# Mutating an antibody Fv against an SprT-like domain-containing protein

The target is an SprT-like domain-containing protein from a marine sediment metagenome.

Target sequence: MKLTKEQKWLRTIRWLRRNFPSNLPTRIRSERMKDCGDTTYFEKMENFRICIRKSQSLDSKLDTLLHEYAHYLTWFGAESEIKDHGSEWGITYAKIYRTFLEWDFGRSK

Starting Fv, numbered sequentially along each chain: VH: EVQLQESGAELMKPGASVKISCKATGYLYPFDYIEWIKQRPGHSLEWIGEINVHIGRTYYNEKVKGKVTFTADASSNTAYMQLSSLTSEDSAVYYCARDDDASIYWGQGTTLTVSS VL: DIELTQSPATLSVTPGDSVSLSCRASQSVDGMLHWYQQKSHESPRLLIKYASSLESGIPSRFSGSGSGTDFTLSINSVETEDFGVYFCQQLDGYPYTFGGGTKLDIK

All structures and binding changes here come from computational prediction, not measurement.

## Heavy-chain Y33W with light-chain S53A and Y96T

Combining heavy-chain Y33W (CDR-H1) with light-chain S53A (CDR-L2) and Y96T (CDR-L3) raises predicted affinity. Trp33 lies against target Arg18, as the tyrosine did, but gives up the hydrogen bond to target Asn19. Both light-chain positions only grazed the target beforehand, and Thr96 now has no steady contact.

A broader ring may suit arginine's flat, charged end, though no single mutation can be credited. All three are carried forward into the parent, the best design so far.

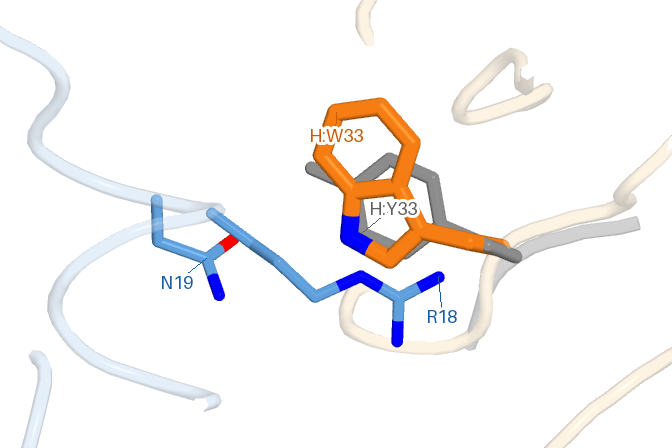
Heavy-chain Y33W beside target Arg18 and Asn19, with the old side chain gray, the new one orange and target residues blue. Only one of the repeated predictions is pictured each time, with dashes for its possible hydrogen bonds; the discussion ignores those that don't recur across predictions.

## Light-chain M32Y

Predicted affinity rises with light-chain M32Y in CDR-L1. Methionine rested against target Leu10, Ile13 and Arg14. Tyrosine lets go of Ile13, keeps the others and hydrogen-bonds to the Leu10 backbone, while heavy-chain Trp33 picks up the bond to target Asn19. The benefit plausibly comes from covering this helix while adding a polar anchor. Tyr32 joins the parent.

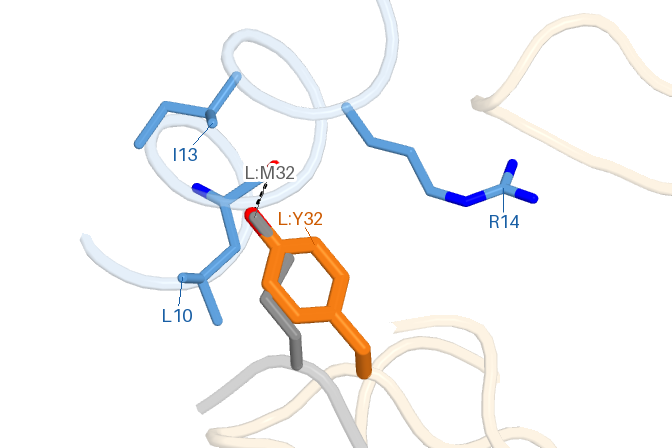
Light-chain M32Y with target Leu10, Ile13 and Arg14.

## Heavy-chain F31R and E50Y with light-chain A53P

With heavy-chain F31R (CDR-H1), heavy-chain E50Y (CDR-H2) and light-chain A53P, predicted affinity falls sharply. In the parent, Phe31 nestles among target Trp15, Glu102, Trp103 and Arg107, and Glu50 forms a salt bridge with target Arg18. The variant cannot be placed reliably, so its contacts are unknown. Adding positive charge and removing an acid probably suits this arginine-rich surface poorly, and proline may strain CDR-L2. The parent stands.

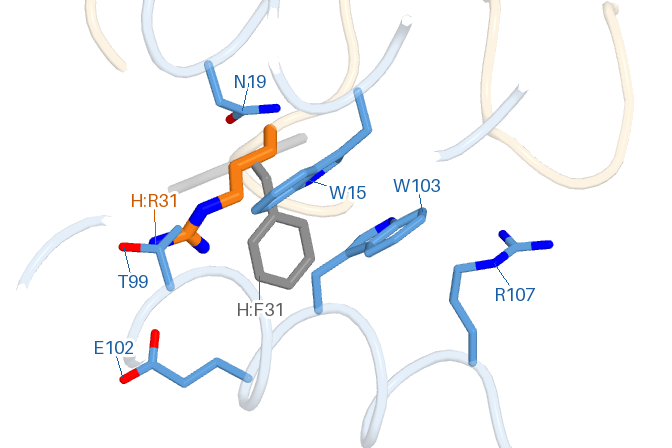
Heavy-chain F31R with target residues including Trp15, Glu102, Trp103 and Arg107.

## Heavy-chain W33Y and D100N

Pairing the heavy-chain reversion W33Y with D100N in CDR-H3 lowers predicted affinity steeply. Tyr33 still engages target Arg18 and Asn19, and even adds a bond to the Arg18 backbone. Asn100 keeps its backbone hydrogen bond to target Trp103 but, being neutral, loses the salt bridge to Arg107. The missing charge is the likelier cause, although the mutations are not separated. Neither is kept.

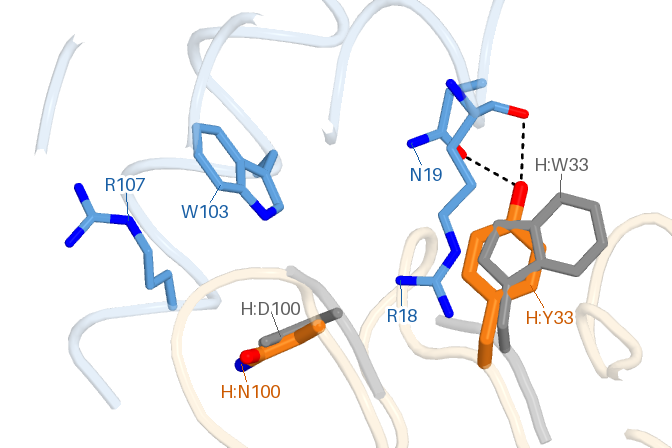
Heavy-chain W33Y and D100N with target Arg18, Asn19, Trp103 and Arg107.

## Heavy-chain D100W

Heavy-chain D100W alone brings a large fall in predicted affinity. Tryptophan leans on target Gly106 and Arg107, but both the Arg107 salt bridge and the backbone bond to target Trp103 disappear. Heavy-chain Phe31 also slips off target Trp15 and Glu102. Bulk appears to be a poor substitute for a well-placed charge, and Asp100 stays.

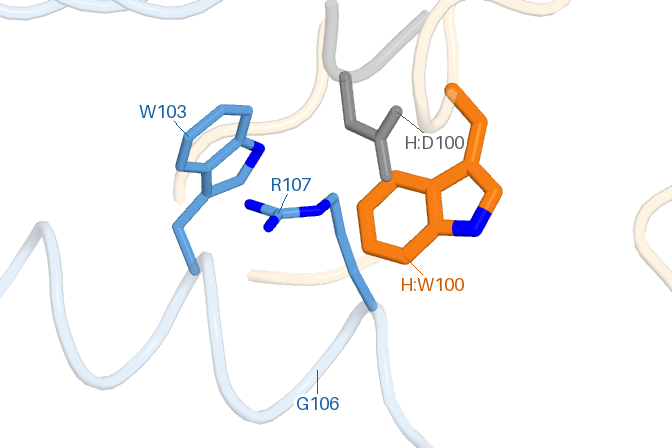
Heavy-chain D100W with target Trp103, Gly106 and Arg107.

## Heavy-chain D101M

Predicted affinity falls with heavy-chain D101M, one step along CDR-H3. Aspartate sat against target Arg14, Trp15 and Arg18, forming salt bridges with both arginines. Methionine touches the same residues and reaches target Trp103, yet offers no countercharge. That loss seems to outweigh the extra packing, so the parent keeps Asp101.

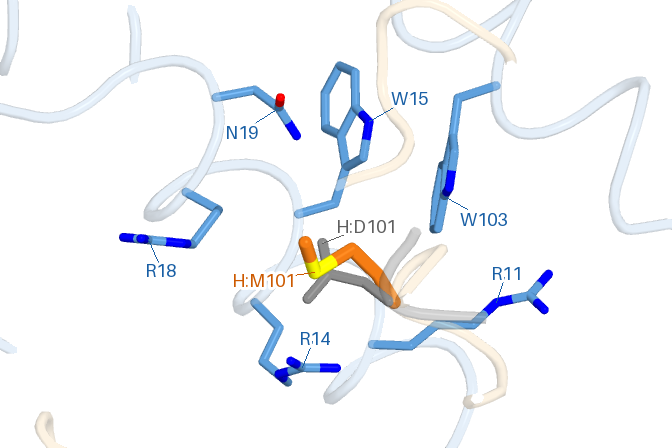
Heavy-chain D101M with target residues including Arg14, Trp15, Arg18 and Trp103.

## Light-chain G31Y, Y32K and L91I

Light-chain G31Y and Y32K in CDR-L1, together with L91I in CDR-L3, send predicted affinity far down. In the parent, Gly31 skims target Leu10, Tyr32 covers Leu10 and Arg14, and Leu91 holds Arg14 through packing and a backbone hydrogen bond. No trustworthy arrangement emerges for the variant. Lysine near target Arg14 could be repelled, but the other mutations may matter too. All are discarded.

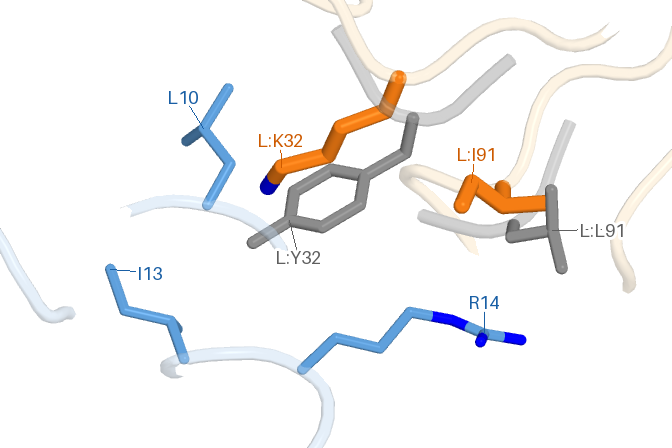
Light-chain Y32K and L91I with target Leu10, Ile13 and Arg14.

## Heavy-chain W33D

With heavy-chain W33D, predicted affinity drops sharply. Aspartate gains a salt bridge to target Arg18 but loses the bond to Asn19, and heavy-chain Phe31 leaves target Trp15, Glu102 and Arg107. Heavy-chain Glu35, Glu50, Asp99 and Asp101 already pair with that Arg18, so another acid may crowd like charges while removing a useful aromatic surface. Trp33 remains.

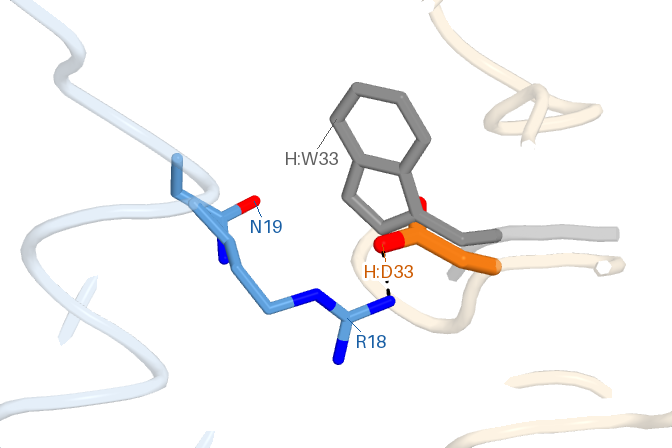
Heavy-chain W33D with target Arg18 and Asn19.

## Heavy-chain F31G and D101Y

Heavy-chain F31G and D101Y together lower predicted affinity. Glycine gives up the phenylalanine's packing and only brushes target Trp15 and Asn19. Tyr101 spreads over target Arg14, Trp15, Arg18 and Trp103 and hydrogen-bonds to Arg18 and Asn19, but cannot replace the salt bridges. Heavy-chain Asp100 also loses its bridge to target Arg107. Either mutation could be responsible, and the parent is unchanged.

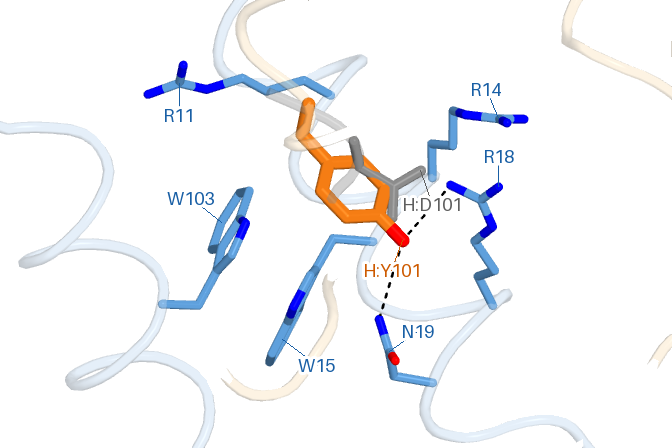
Heavy-chain D101Y with target residues including Arg14, Trp15, Arg18 and Asn19.

## Heavy-chain A102D with light-chain T96Y

Predicted affinity rises when heavy-chain A102D (CDR-H3) accompanies the light-chain reversion T96Y. Alanine simply touched target Arg107. Asp102 keeps that contact, forms a salt bridge with target Arg11 and hydrogen-bonds to the side chain and backbone of target Ser108. Tyr96 lies against target Arg14 and hydrogen-bonds to it, where threonine hardly reached.

Unlike heavy-chain Asp33, this acid finds an arginine outside the already well-paired group, which may explain the difference, though the tyrosine could also contribute. Both mutations enter the parent.

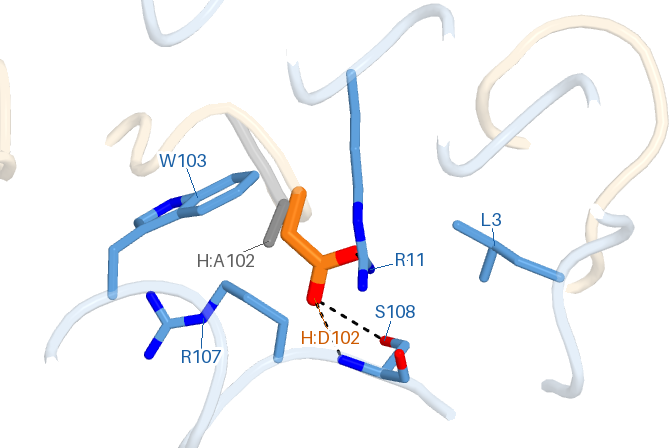
Heavy-chain A102D with target residues including Arg11, Arg107 and Ser108.

## Heavy-chain D102S with light-chain Y32L

Against this new parent, heavy-chain D102S plus light-chain Y32L reduces predicted affinity. Ser102 trades the salt bridge with target Arg11 for a hydrogen bond and releases Arg107 and Ser108. Leu32 still meets target Leu10 but loses the bond to its backbone and the contact with Arg14. Both sites shed polar interactions, so the cost may be shared. Neither mutation is retained.

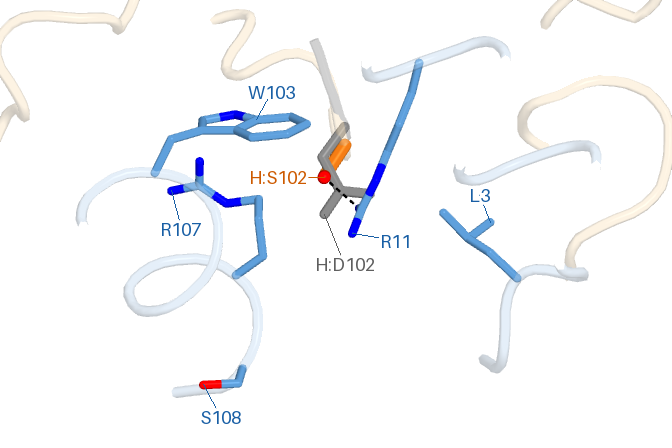
Heavy-chain D102S with target residues including Arg11, Arg107 and Ser108.

## Heavy-chain D101W

Predicted affinity falls steeply with heavy-chain D101W. The indole touches target Arg11, Arg14, Trp15, Arg18 and Trp103, but the salt bridges to Arg14 and Arg18 vanish. Heavy-chain Trp33, Asp99 and Asp100 lose hydrogen bonds as well, suggesting that the large ring disturbs its neighbors besides removing a charge. Asp101 stays.

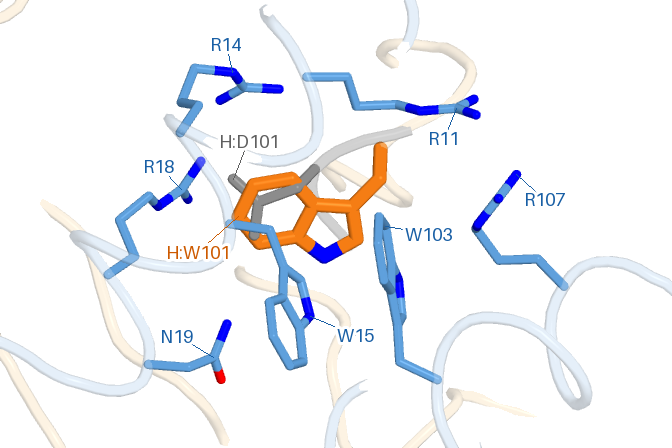
Heavy-chain D101W with target residues including Arg11, Arg14, Trp15, Arg18 and Trp103.

## Heavy-chain D100E with light-chain G31V and Y96N

The variant carrying heavy-chain D100E and light-chain G31V and Y96N shows a large fall in predicted affinity. Glu100 remains acidic, yet scarcely reaches target Arg107 and loses the backbone bond to Trp103. Asn96 gives up the tyrosine's hold on target Arg14, while Val31 gains contact with target Leu10. Side-chain length may matter alongside charge at position 100, but this combination cannot prove it. The parent stands.

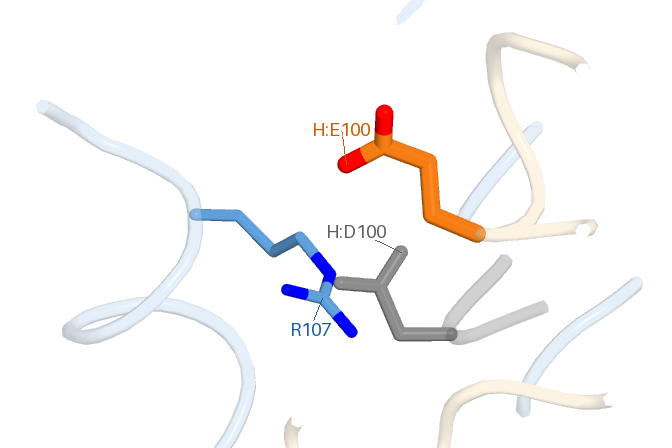
Heavy-chain D100E with target Arg107.

## Light-chain Y50D and Y96S

Light-chain Y50D (CDR-L2) and Y96S cut predicted affinity sharply. The parent's Tyr50 lies across target Gln7, Leu10 and Arg11, and its Tyr96 meets target Arg14. The variant's placement is too uncertain to read contacts from. Replacing both rings with small polar groups plausibly strips away support along the target helix, and neither mutation is kept.

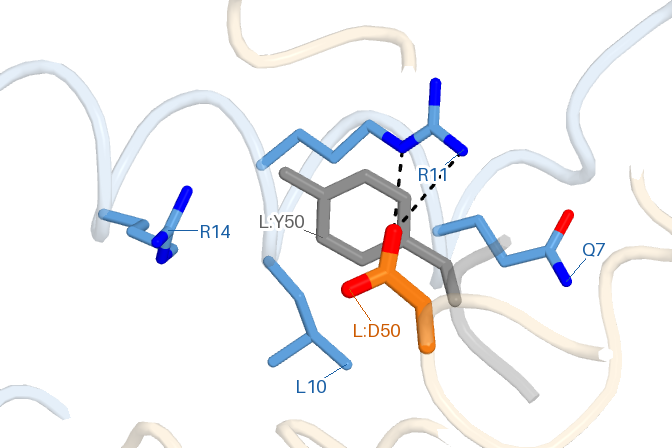
Light-chain Y50D with target Gln7, Leu10, Arg11 and Arg14.

## Light-chain Y50F and Y94T

Predicted affinity is essentially unchanged by light-chain Y50F and Y94T (CDR-L3). Phe50 loses target Leu10 but keeps its backbone bond to Gln7 and its packing against Gln7 and Arg11, so the hydroxyl looks dispensable. Tyr94 only grazed target Arg18, and threonine makes no lasting contact. With no clear gain, the parent is retained.

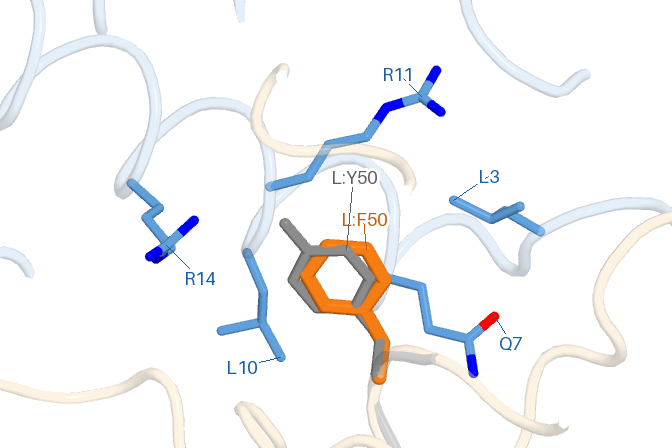
Light-chain Y50F with target residues including Gln7, Leu10 and Arg11.

## Heavy-chain F31P, W33F and D102S

Together, heavy-chain F31P, W33F and D102S lower predicted affinity. Position 31 moves from target Glu102 and Trp103 to Trp15 and Asn19. Phe33 still covers target Arg18 but lacks the bond to Asn19. Ser102 again forfeits the salt bridge to target Arg11 and the bonds to Ser108. This fits a preference for aspartate there without isolating it. The variant is set aside.

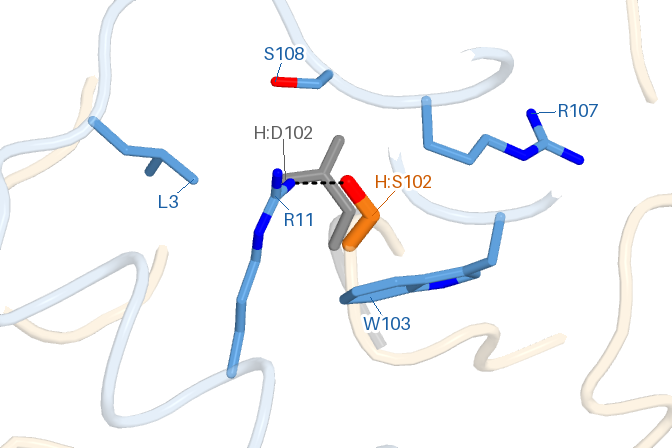
Heavy-chain D102S with target residues including Arg11, Arg107 and Ser108.

## Light-chain Y94L

Light-chain Y94L leaves predicted affinity about level. The faint contact with target Arg18 disappears, consistent with a peripheral position. As in the variant containing Y94T, light-chain Tyr96 also loses its grip on target Arg14; the contacts do not explain why this costs so little. The parent keeps Tyr94.

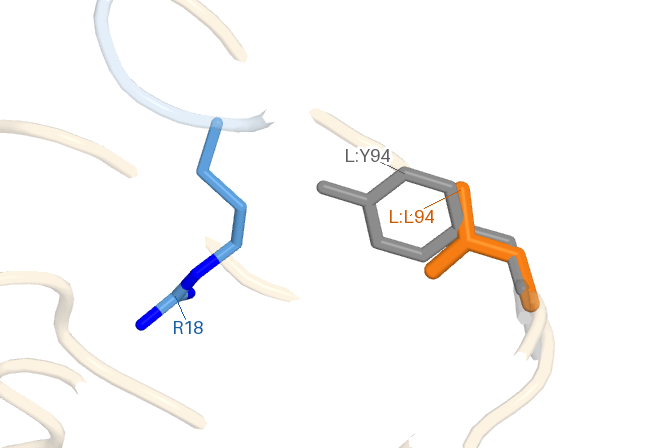
Light-chain Y94L with target Arg18.

## Heavy-chain F31I and W33G with light-chain S52G

Predicted affinity falls with heavy-chain F31I and W33G plus light-chain S52G (CDR-L2). Neither heavy-chain position now contacts the target steadily, and Gly52 loses serine's hydrogen bond to target Gln7. The Fv shifts, and heavy-chain Glu35 and Glu50 lose their salt bridges to target Arg18. The CDR-H1 rings may therefore help position the surrounding acids. None of these mutations is adopted.

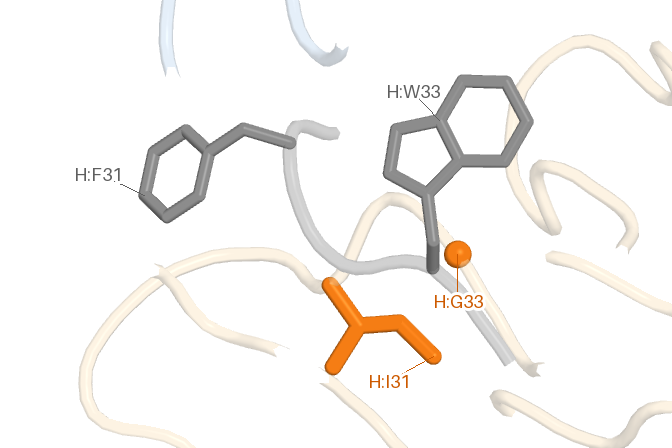
Heavy-chain F31I and W33G, with the old binder laid onto the new pose and no target residue near enough to draw.

## The resulting design

The best design carries heavy-chain Y33W and A102D with light-chain M32Y and S53A, light-chain position 96 having returned to tyrosine. Its predicted affinity is far above that of the starting Fv, and its interface is modelled with confidence.

Final sequence: VH: EVQLQESGAELMKPGASVKISCKATGYLYPFDWIEWIKQRPGHSLEWIGEINVHIGRTYYNEKVKGKVTFTADASSNTAYMQLSSLTSEDSAVYYCARDDDDSIYWGQGTTLTVSS VL: DIELTQSPATLSVTPGDSVSLSCRASQSVDGYLHWYQQKSHESPRLLIKYASALESGIPSRFSGSGSGTDFTLSINSVETEDFGVYFCQQLDGYPYTFGGGTKLDIK

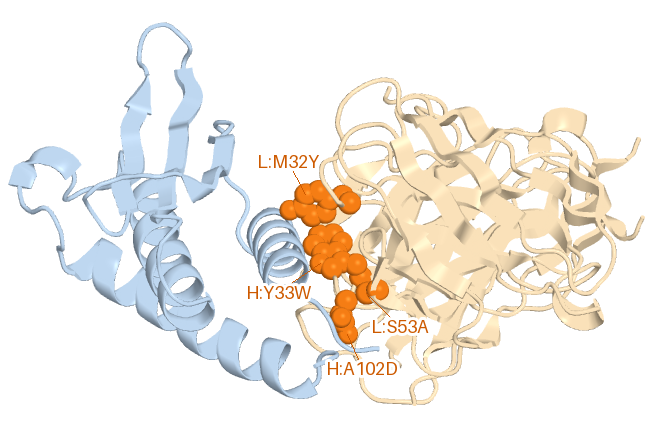
The whole final complex, with the target pale blue, the binder pale orange and side chains that differ from the start as orange spheres.

## What this target wants from a binder

The predictions favor short acids placed against the target's arginines. In the heavy chain, Asp99 and Asp101 pair with target Arg14 and Arg18, Asp100 with Arg107, and Asp102 with Arg11. Heavy-chain Glu35 and Glu50 complete the cluster around target Arg18. Single mutations support Asp100 and Asp101 most directly.

They also favor aromatic rings around those charges: heavy-chain Trp33 over target Arg18, heavy-chain Phe31 by target Glu102 and Trp103, and light-chain Tyr32, Tyr50 and Tyr96 along the target helix from Gln7 to Arg14. Phenylalanine appears acceptable at light-chain 50, and light-chain 94 tolerates change.

The predictions argue against trading CDR-H3 aspartates for neutral or bulky residues, adding another acid at heavy-chain 33 and, less certainly, lengthening heavy-chain Asp100, removing the contacting rings or introducing positive charge. On this surface, a side chain that touches more residues can still lower predicted affinity if it displaces a well-placed charge.